A phenylalanine in a loop of hypoxanthine phosphoribosyltransferase from Jiulongibacter sediminis offers its aromatic ring to a binder. The site around it takes in a short strand and the face of a helix, with hydrophobic side chains set among charged and polar ones.

The target sequence is: MITIKDKKFVSLIPKDVLESRIEILAQQLNKEFKGKNPLLIGILNGSFMFLSELSKHLDFQCEISFVKVKSYENMHSSGLVTELIGLTENIENRDVIIVEDIVDTGLTLNRILPDFDKKKPNSIKIVTMLFKESAFKGNYRPDFKAFVIDDVFVAGYGLDYNGYGRNLNQIVKVSD

The starting design, a helical minibinder of 73 residues, is: MLSKDEILDLLEEAAEDDEEARQLIYYLEAAARRLAKSGDPEGEEEFEELIEAFMKAFGADDIDDLIEYLRRR

Here is the predicted structure of the unmutated complex.
């Protein structure tokens, strides 16, 4: 039982299981991207711990960068996503790997990936730690995923509850 | 070769008397059934990788070792 602010959480994916799956996922990336020098782009804030662990097991040359966006859920007509930390790299003809902590509805990727596509990368692949397949309604399905989970609220390993819990070394779910 | 359902049944039985192991197997079972239910070859491959991740996490060399590990917890 772990308390984060006003809620109680229980273990969903323990540290050793989580990190072993991430290592196996990295071996899939090693097979696919060997010799391609891809650019990994982590979506902040939540992806930082997953990307860090994933990258320790990659055995190919790659560049690592981050972007940070803010979704305006009230901006219904435009679906506006404000870029807080922009992409500084030129991705034309690059193999790009988007690294997410969680894909649930997929609407964030619907807002940002068309702009990346317009820059004419060689490829865009999506790697996520967690995938809520039952909630997914986006246009960009993850290409690689460590875990498919139920539509439950989770925290830990970069994911927060009201700003807290990102530094937990496991994935936890609300207990109530 | 054991089927996915046979593997899950053996894991569930192995963890029956250990509350911590049961929580772990409940998650594995739910995740694995979701992956298998997709009917997608990608879902089947992901099930096998999930089992491999559990074996690696617990130092098991194969499914029989994983089952035995859970029985001893």
């Amino acid at each position: 039982m772990i308390t984060i602010k006003d809620k109680k959480f229980v273990s969903l994916i323990p540290k050793d299981v989580l990190e072993s799956r991430i290592e196996i996922l990295a071996q899939q990336l090693n097979k696919e991207f060997k010799g391609k020098n891809p650019l990994l782009i982590g979506i902040l804030n939540g992806s930082f711990m997953f990307l860090s662990e994933l990258s320790k097991h990659l055995d190919f040359q790659c560049e690592i960068s981050f972007v940070k966006v803010k979704s305006y859920e009230n901006m219904h007509s435009s679906g506006l996503v404000t870029e807080l930390i922009g992409l500084t790299e030129n991705i034309e003809n690059r193999d790009v790997i988007i690294v997410e902590d969680i894909v649930d509805t997929g609407l964030t990727l619907n807002r940002i990936l068309p702009d990346f596509d317009k820059k004419k990368p060689n490829s865009i692949k999506i790697v996520t730690m967690l995938f809520k397949e039952s909630a997914f309604k986006g246009n960009y399905r993850p290409d690689f995923k460590a875990f498919v989970i139920d539509d439950v609220f989770v925290a830990g390993y970069g994911l927060d509850y009201n700003g807290y819990g990102r530094n937990l070394n496991q994935i936890v779910k609300v207990s109530d | 070769m054991l089927s996915k359902d046979e593997i899950l049944d053996l894991l569930e039985e192995a963890a029956e008397d250990d509350e911590e192991a049961r929580q772990l197997i409940y998650y594995l079972e739910a995740a694995a059934r979701r992956l298998a239910k997709s009917g997608d070859p990608e879902g089947e491959e992901e099930f096998e990788e999930l089992i491999e991740a559990f074996m690696k996490a617990f130092g098991a060399d194969d499914i029989d070792d994983l089952i035995e590990y859970l029985r001893r917890r």

Every structure and binding outcome here comes from computation, and none has been measured at the bench.

At the outset, the binder's second helix lays L24 on target P14 and Y27 on target L12 and I13, while R34 reaches target V148. Its third helix puts L50 on the loop phenylalanine, F147, and runs along the target helix from D16 to Q28. Each round mutates the working design, the best so far, and is compared with it.

Round 1 combines R to F at position 34, L to M at position 35 and E to A at position 46, and the predicted interaction loses strength against the working design. Binder R34 packs on target V148 and hydrogen bonds to its backbone, a bond that phenylalanine's ring cannot supply. Binder L35 has no consistent contact, and E46 only grazes target K145 and V148. The variant has no reliable placement on the target, and the loss cannot be assigned to any one mutation.

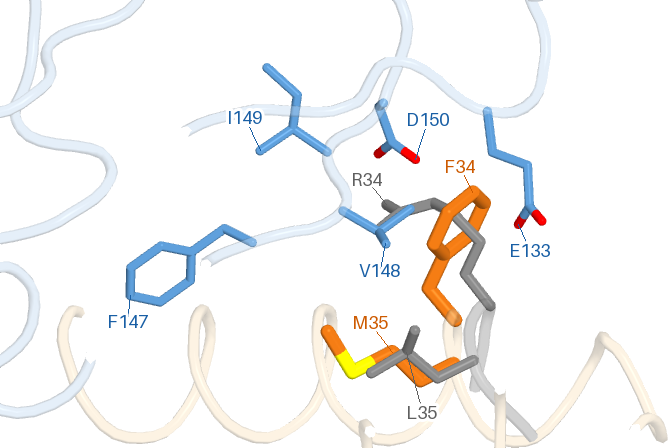
R to F at position 34 and L to M at position 35, overlaid on the earlier pose near target E133 and F147 to D150, with old side chains gray, new ones orange and target residues blue. In every panel, a dashed line is a polar contact in that particular model; the text counts only contacts that most of the models share.

Round 2 tries F to L at position 54, a form predicted to perform worse against the target than the working design. Binder F54, in the third helix, rests on target V17. Leucine is also hydrophobic but is smaller and lacks the flat ring, so it may cover the valine less well. With no trustworthy pose for the variant, this remains an inference.

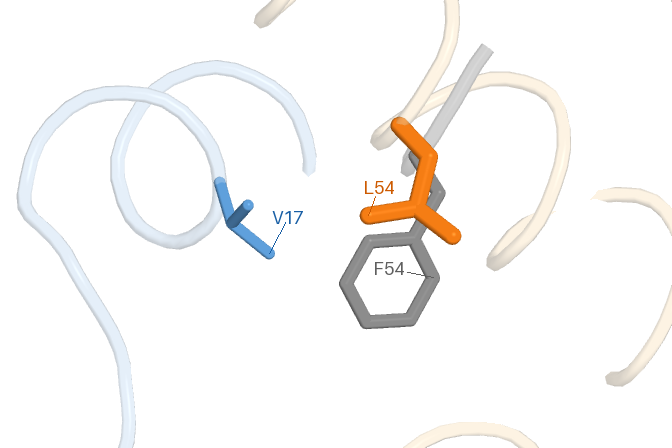
F to L at position 54, beside target V17.

In round 3, F to L at position 58 is predicted to be detrimental to binding. Binder F58 lies one helical turn beyond F54 and meets the same target V17. The modelled complex again becomes uncertain, which suggests that both rings help to enclose this valine and that hydrophobicity alone is not enough.

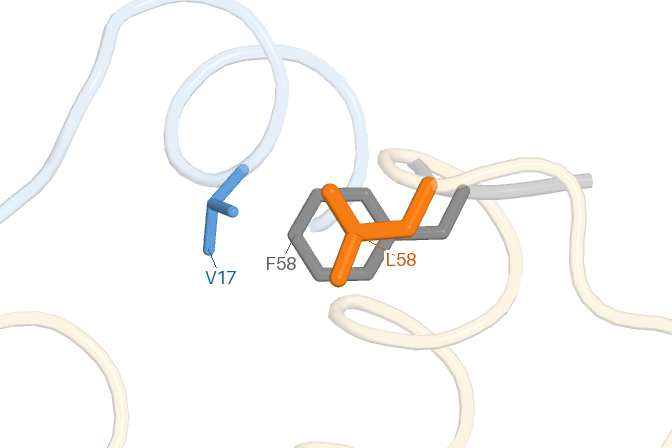
F to L at position 58, beside target V17.

With Q to R at position 23 in round 4, the binder is expected to hold the target more loosely. Binder Q23, in the second helix, has no lasting contact with the target, and the arginine variant cannot be placed with confidence. No obvious interaction is removed, so the contacts do not explain the result.

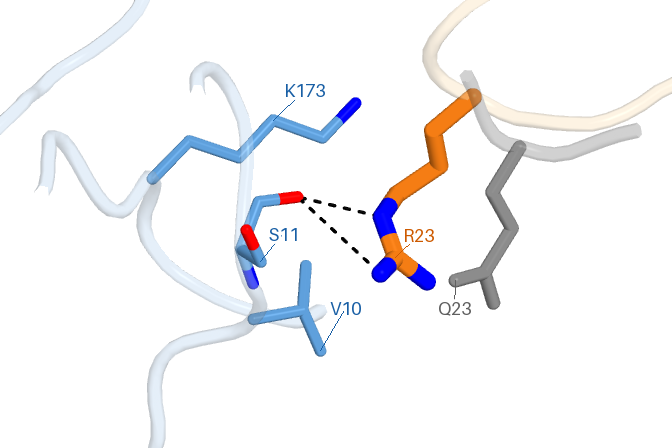
Q to R at position 23, near target V10, S11 and K173.

Round 5 brings together Y to I at position 27, E to D at position 46 and L to F at position 70, which jointly loosen predicted binding. Of the original binder residues, Y27 lies against target L12 and I13, E46 brushes target K145 and V148, and L70, in the fourth helix, makes no regular contact. The variant yields no dependable pose, and the three effects cannot be separated. The starting sequence is still the working design.

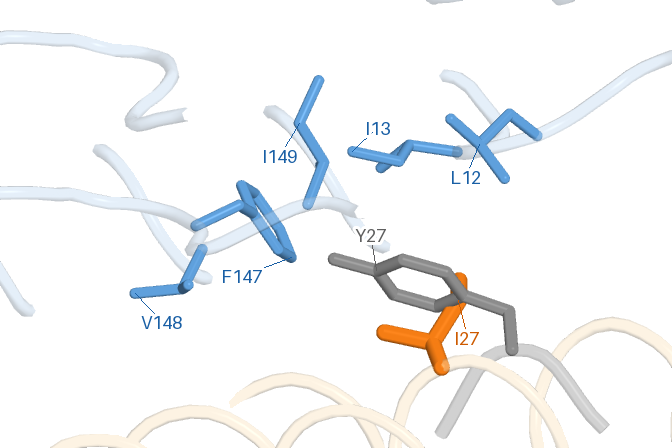
Y to I at position 27, overlaid on the earlier pose near target L12, I13 and F147 to I149.

Round 6 makes L to A at position 35, and the computed interaction gains strength. Neither side chain at this second-helix position keeps in touch with the target, so direct contacts offer no explanation. The smaller residue might let the binder's helices settle a little differently. A35 enters the working design.

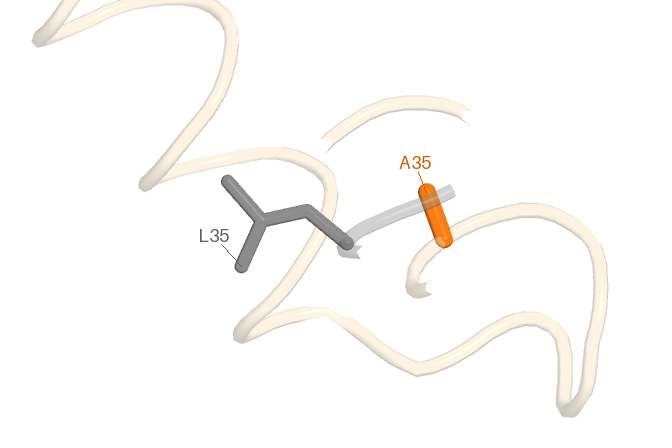
L to A at position 35, with the old binder overlaid on the new pose and no target residue close enough to draw.

Round 7 combines Y to M at position 27, E to D at position 49 and I to V at position 67, and this form is predicted to outperform the working design. Binder Y27, which by now hydrogen bonds to the backbone of target L12 and leans on I13 and F147, gives way to a flexible methionine lying against L12 and I13. Binder D49, though shorter than glutamate, retains the salt bridge to target R21, the hydrogen bond to Q28 and the contact with I24. Position 67 has no steady contact either way.

Elsewhere, binder E20 gains a hydrogen bond to target S11 and binder L24 settles on target P14. Binder Q23 loses its packing on target L12, and binder K56 its salt bridge to target E23. No single mutation can take the credit, and all three are carried forward.

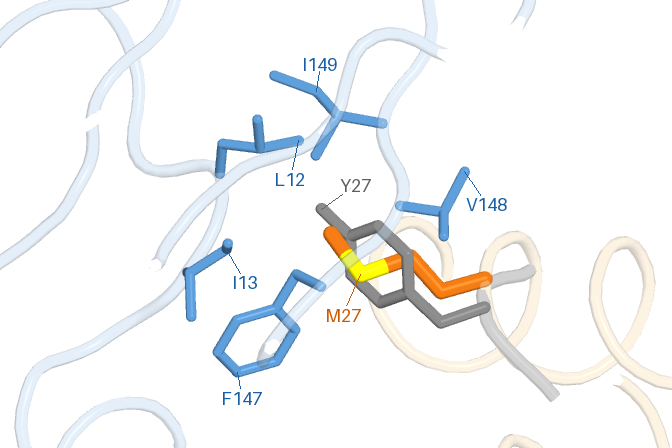
Y to M at position 27, near target L12, I13 and F147 to I149.

In round 8, M to Q at position 27 is predicted to be strongly detrimental. Where the methionine nestles against target L12 and I13, glutamine only skims L12, F147, V148 and I149. The two are similar in length, so the likely cause is a polar amide that suits this greasy patch poorly. Binder K56 trades packing on target E23 for a salt bridge, which is not enough to compensate. M27 stays.

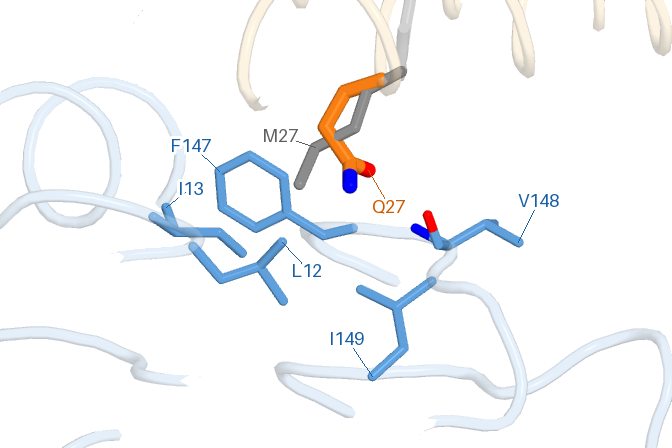
M to Q at position 27, near target L12, I13 and F147 to I149.

With A to R at position 57 in round 9, the binder is expected to bind far more loosely. Binder A57 sits against target D16 and V17, close enough for its backbone to hydrogen bond to target S20. Arginine might in principle pair with the aspartate, but the variant has no credible pose. There is probably too little room where the helices meet, and alanine is retained.

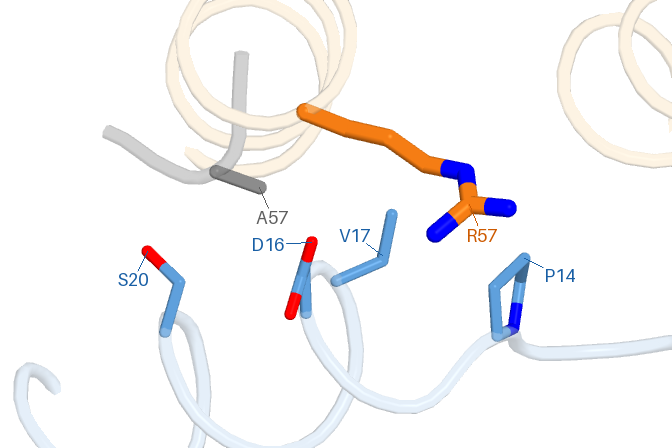
A to R at position 57, near target P14, D16, V17 and S20.

Round 10 returns to Q to R at position 23, which tightens predicted binding in the current working design. The glutamine makes only glancing contact with target S11, L12 and K173. Arginine, with its longer reach, lies on target V10 and hydrogen bonds to the backbone of S11. This same mutation fares worse in round 4, so the changes adopted since then presumably position it to reach the strand. R23 is kept.

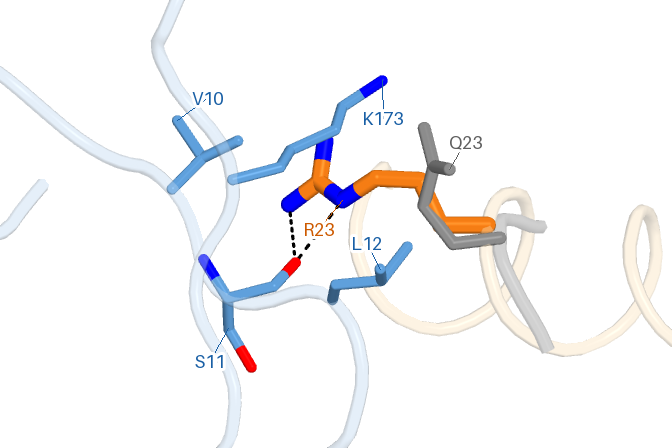
Q to R at position 23, near target V10, S11, L12 and K173.

Round 11 tests E to L at position 52, and the modelled interaction keeps about the same strength. Both side chains rest on target I24. The nonpolar stem of binder E52 may already provide what this contact needs, leaving leucine little to add. The working design keeps its glutamate.

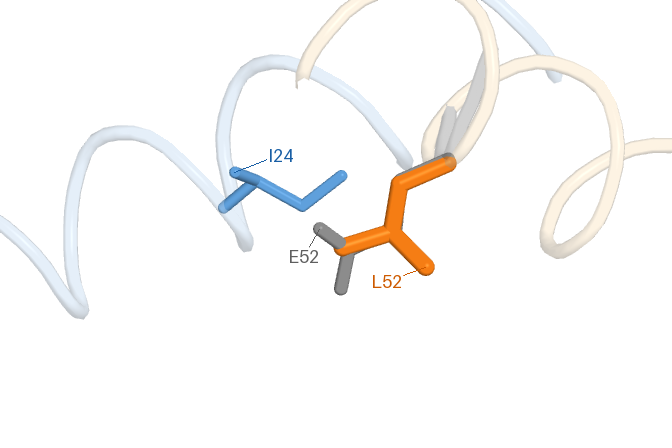
E to L at position 52, beside target I24.

Round 12 tries E to M at position 20, a form predicted to perform far worse than the working design. Binder E20, in the second helix, hydrogen bonds to target S11 and touches P14. Methionine offers a nonpolar chain but no comparable acceptor, and the variant finds no convincing placement. The polar link to the strand appears to matter, and E20 remains.

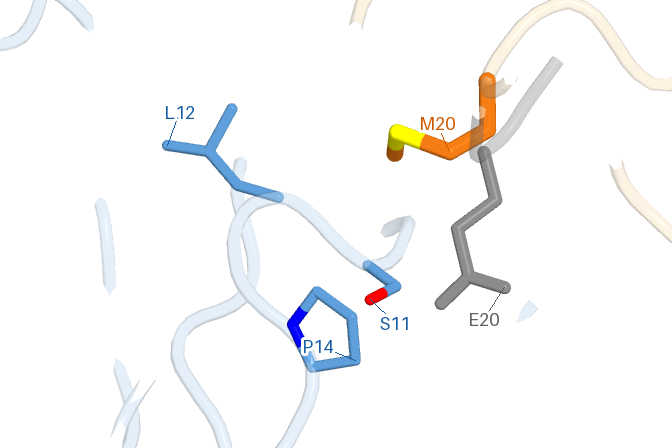
E to M at position 20, overlaid on the earlier pose near target S11, L12 and P14.

In round 13, A to G at position 53 is predicted to be highly detrimental. The methyl group of binder A53 fits against target S20 and R21. Glycine removes that packing and also tends to destabilize a helix, and either effect could account for the absence of a reliable pose. The mutation is set aside.

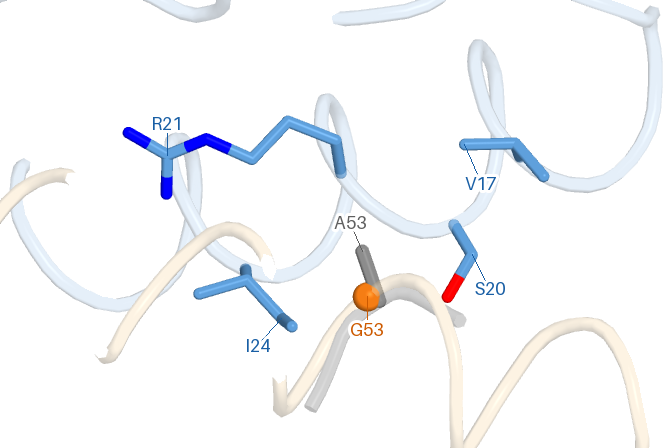
A to G at position 53, near target V17, S20, R21 and I24.

With M to I at position 27 in round 14, the binder is expected to bind more tightly. The methionine, at this stage lying on target I13 and F147, is replaced by an isoleucine on L12 and I13. A stiffer, branched side chain may fit the strand more snugly. Binder E20 also gains packing on target S11, while binder R34 gives up a salt bridge to target E133. Isoleucine here is part of the weaker variant of round 5 too, so the companion mutations or the earlier background may explain that loss. I27 is carried forward.

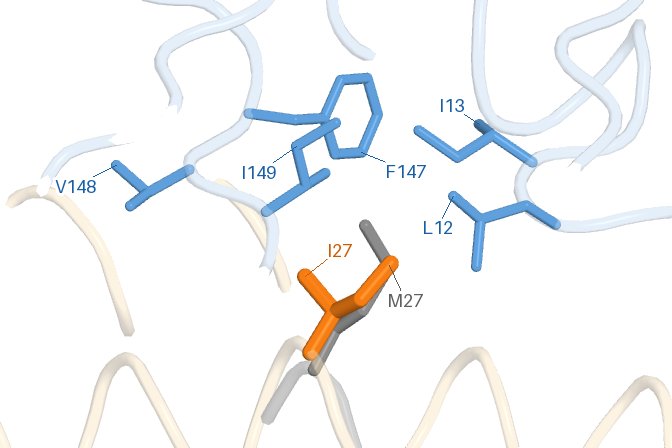
M to I at position 27, near target L12, I13 and F147 to I149.

Round 15 makes L to V at position 24, which greatly loosens predicted binding. Binder L24 and its replacement both touch target P14 and V17, so the contact partners do not explain the drop. Valine is shorter and less suited to a helix, and may fill the space less completely. L24 stays.

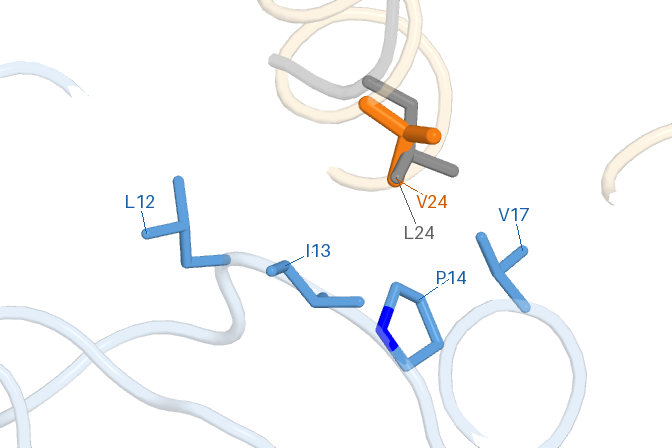
L to V at position 24, near target L12, I13, P14 and V17.

The best design overall is the one from round 14, with a confidently modelled interface and predicted binding far better than the start. It carries Q to R at position 23, Y to I at position 27, L to A at position 35, E to D at position 49 and I to V at position 67.

Its sequence is: MLSKDEILDLLEEAAEDDEEARRLIYILEAAARRAAKSGDPEGEEEFEDLIEAFMKAFGADDIDDLVEYLRRR

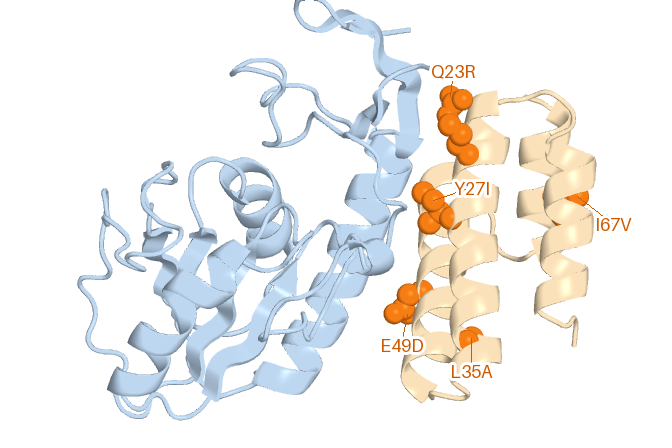
The whole final complex, with the target pale blue, the binder pale orange and side chains that differ from the start as orange spheres.

For this target, the predictions favor a well-fitted hydrophobic center: binder F54 and F58 on target V17, binder L24 on target P14 and V17, and binder I27 on target L12 and I13. Alanine is favored at binder positions 53 and 57, where the helices come close, and at position 35, away from direct contact. At the rim, the predictions favor binder E20 and, once the other changes are in place, R23, both hydrogen bonding to target S11.

The final model also has binder D49 paired with target R21 and Q28, K56 with target E23, Y26 with target D150, L50 on target F147 and R34 on target V148, though no round tests these individually. Binder position 52 accepts either glutamate or leucine. The predictions argue against shrinking the side chains at binder positions 24, 54 and 58, and against glutamine at 27, methionine at 20, glycine at 53 or a bulky arginine at 57.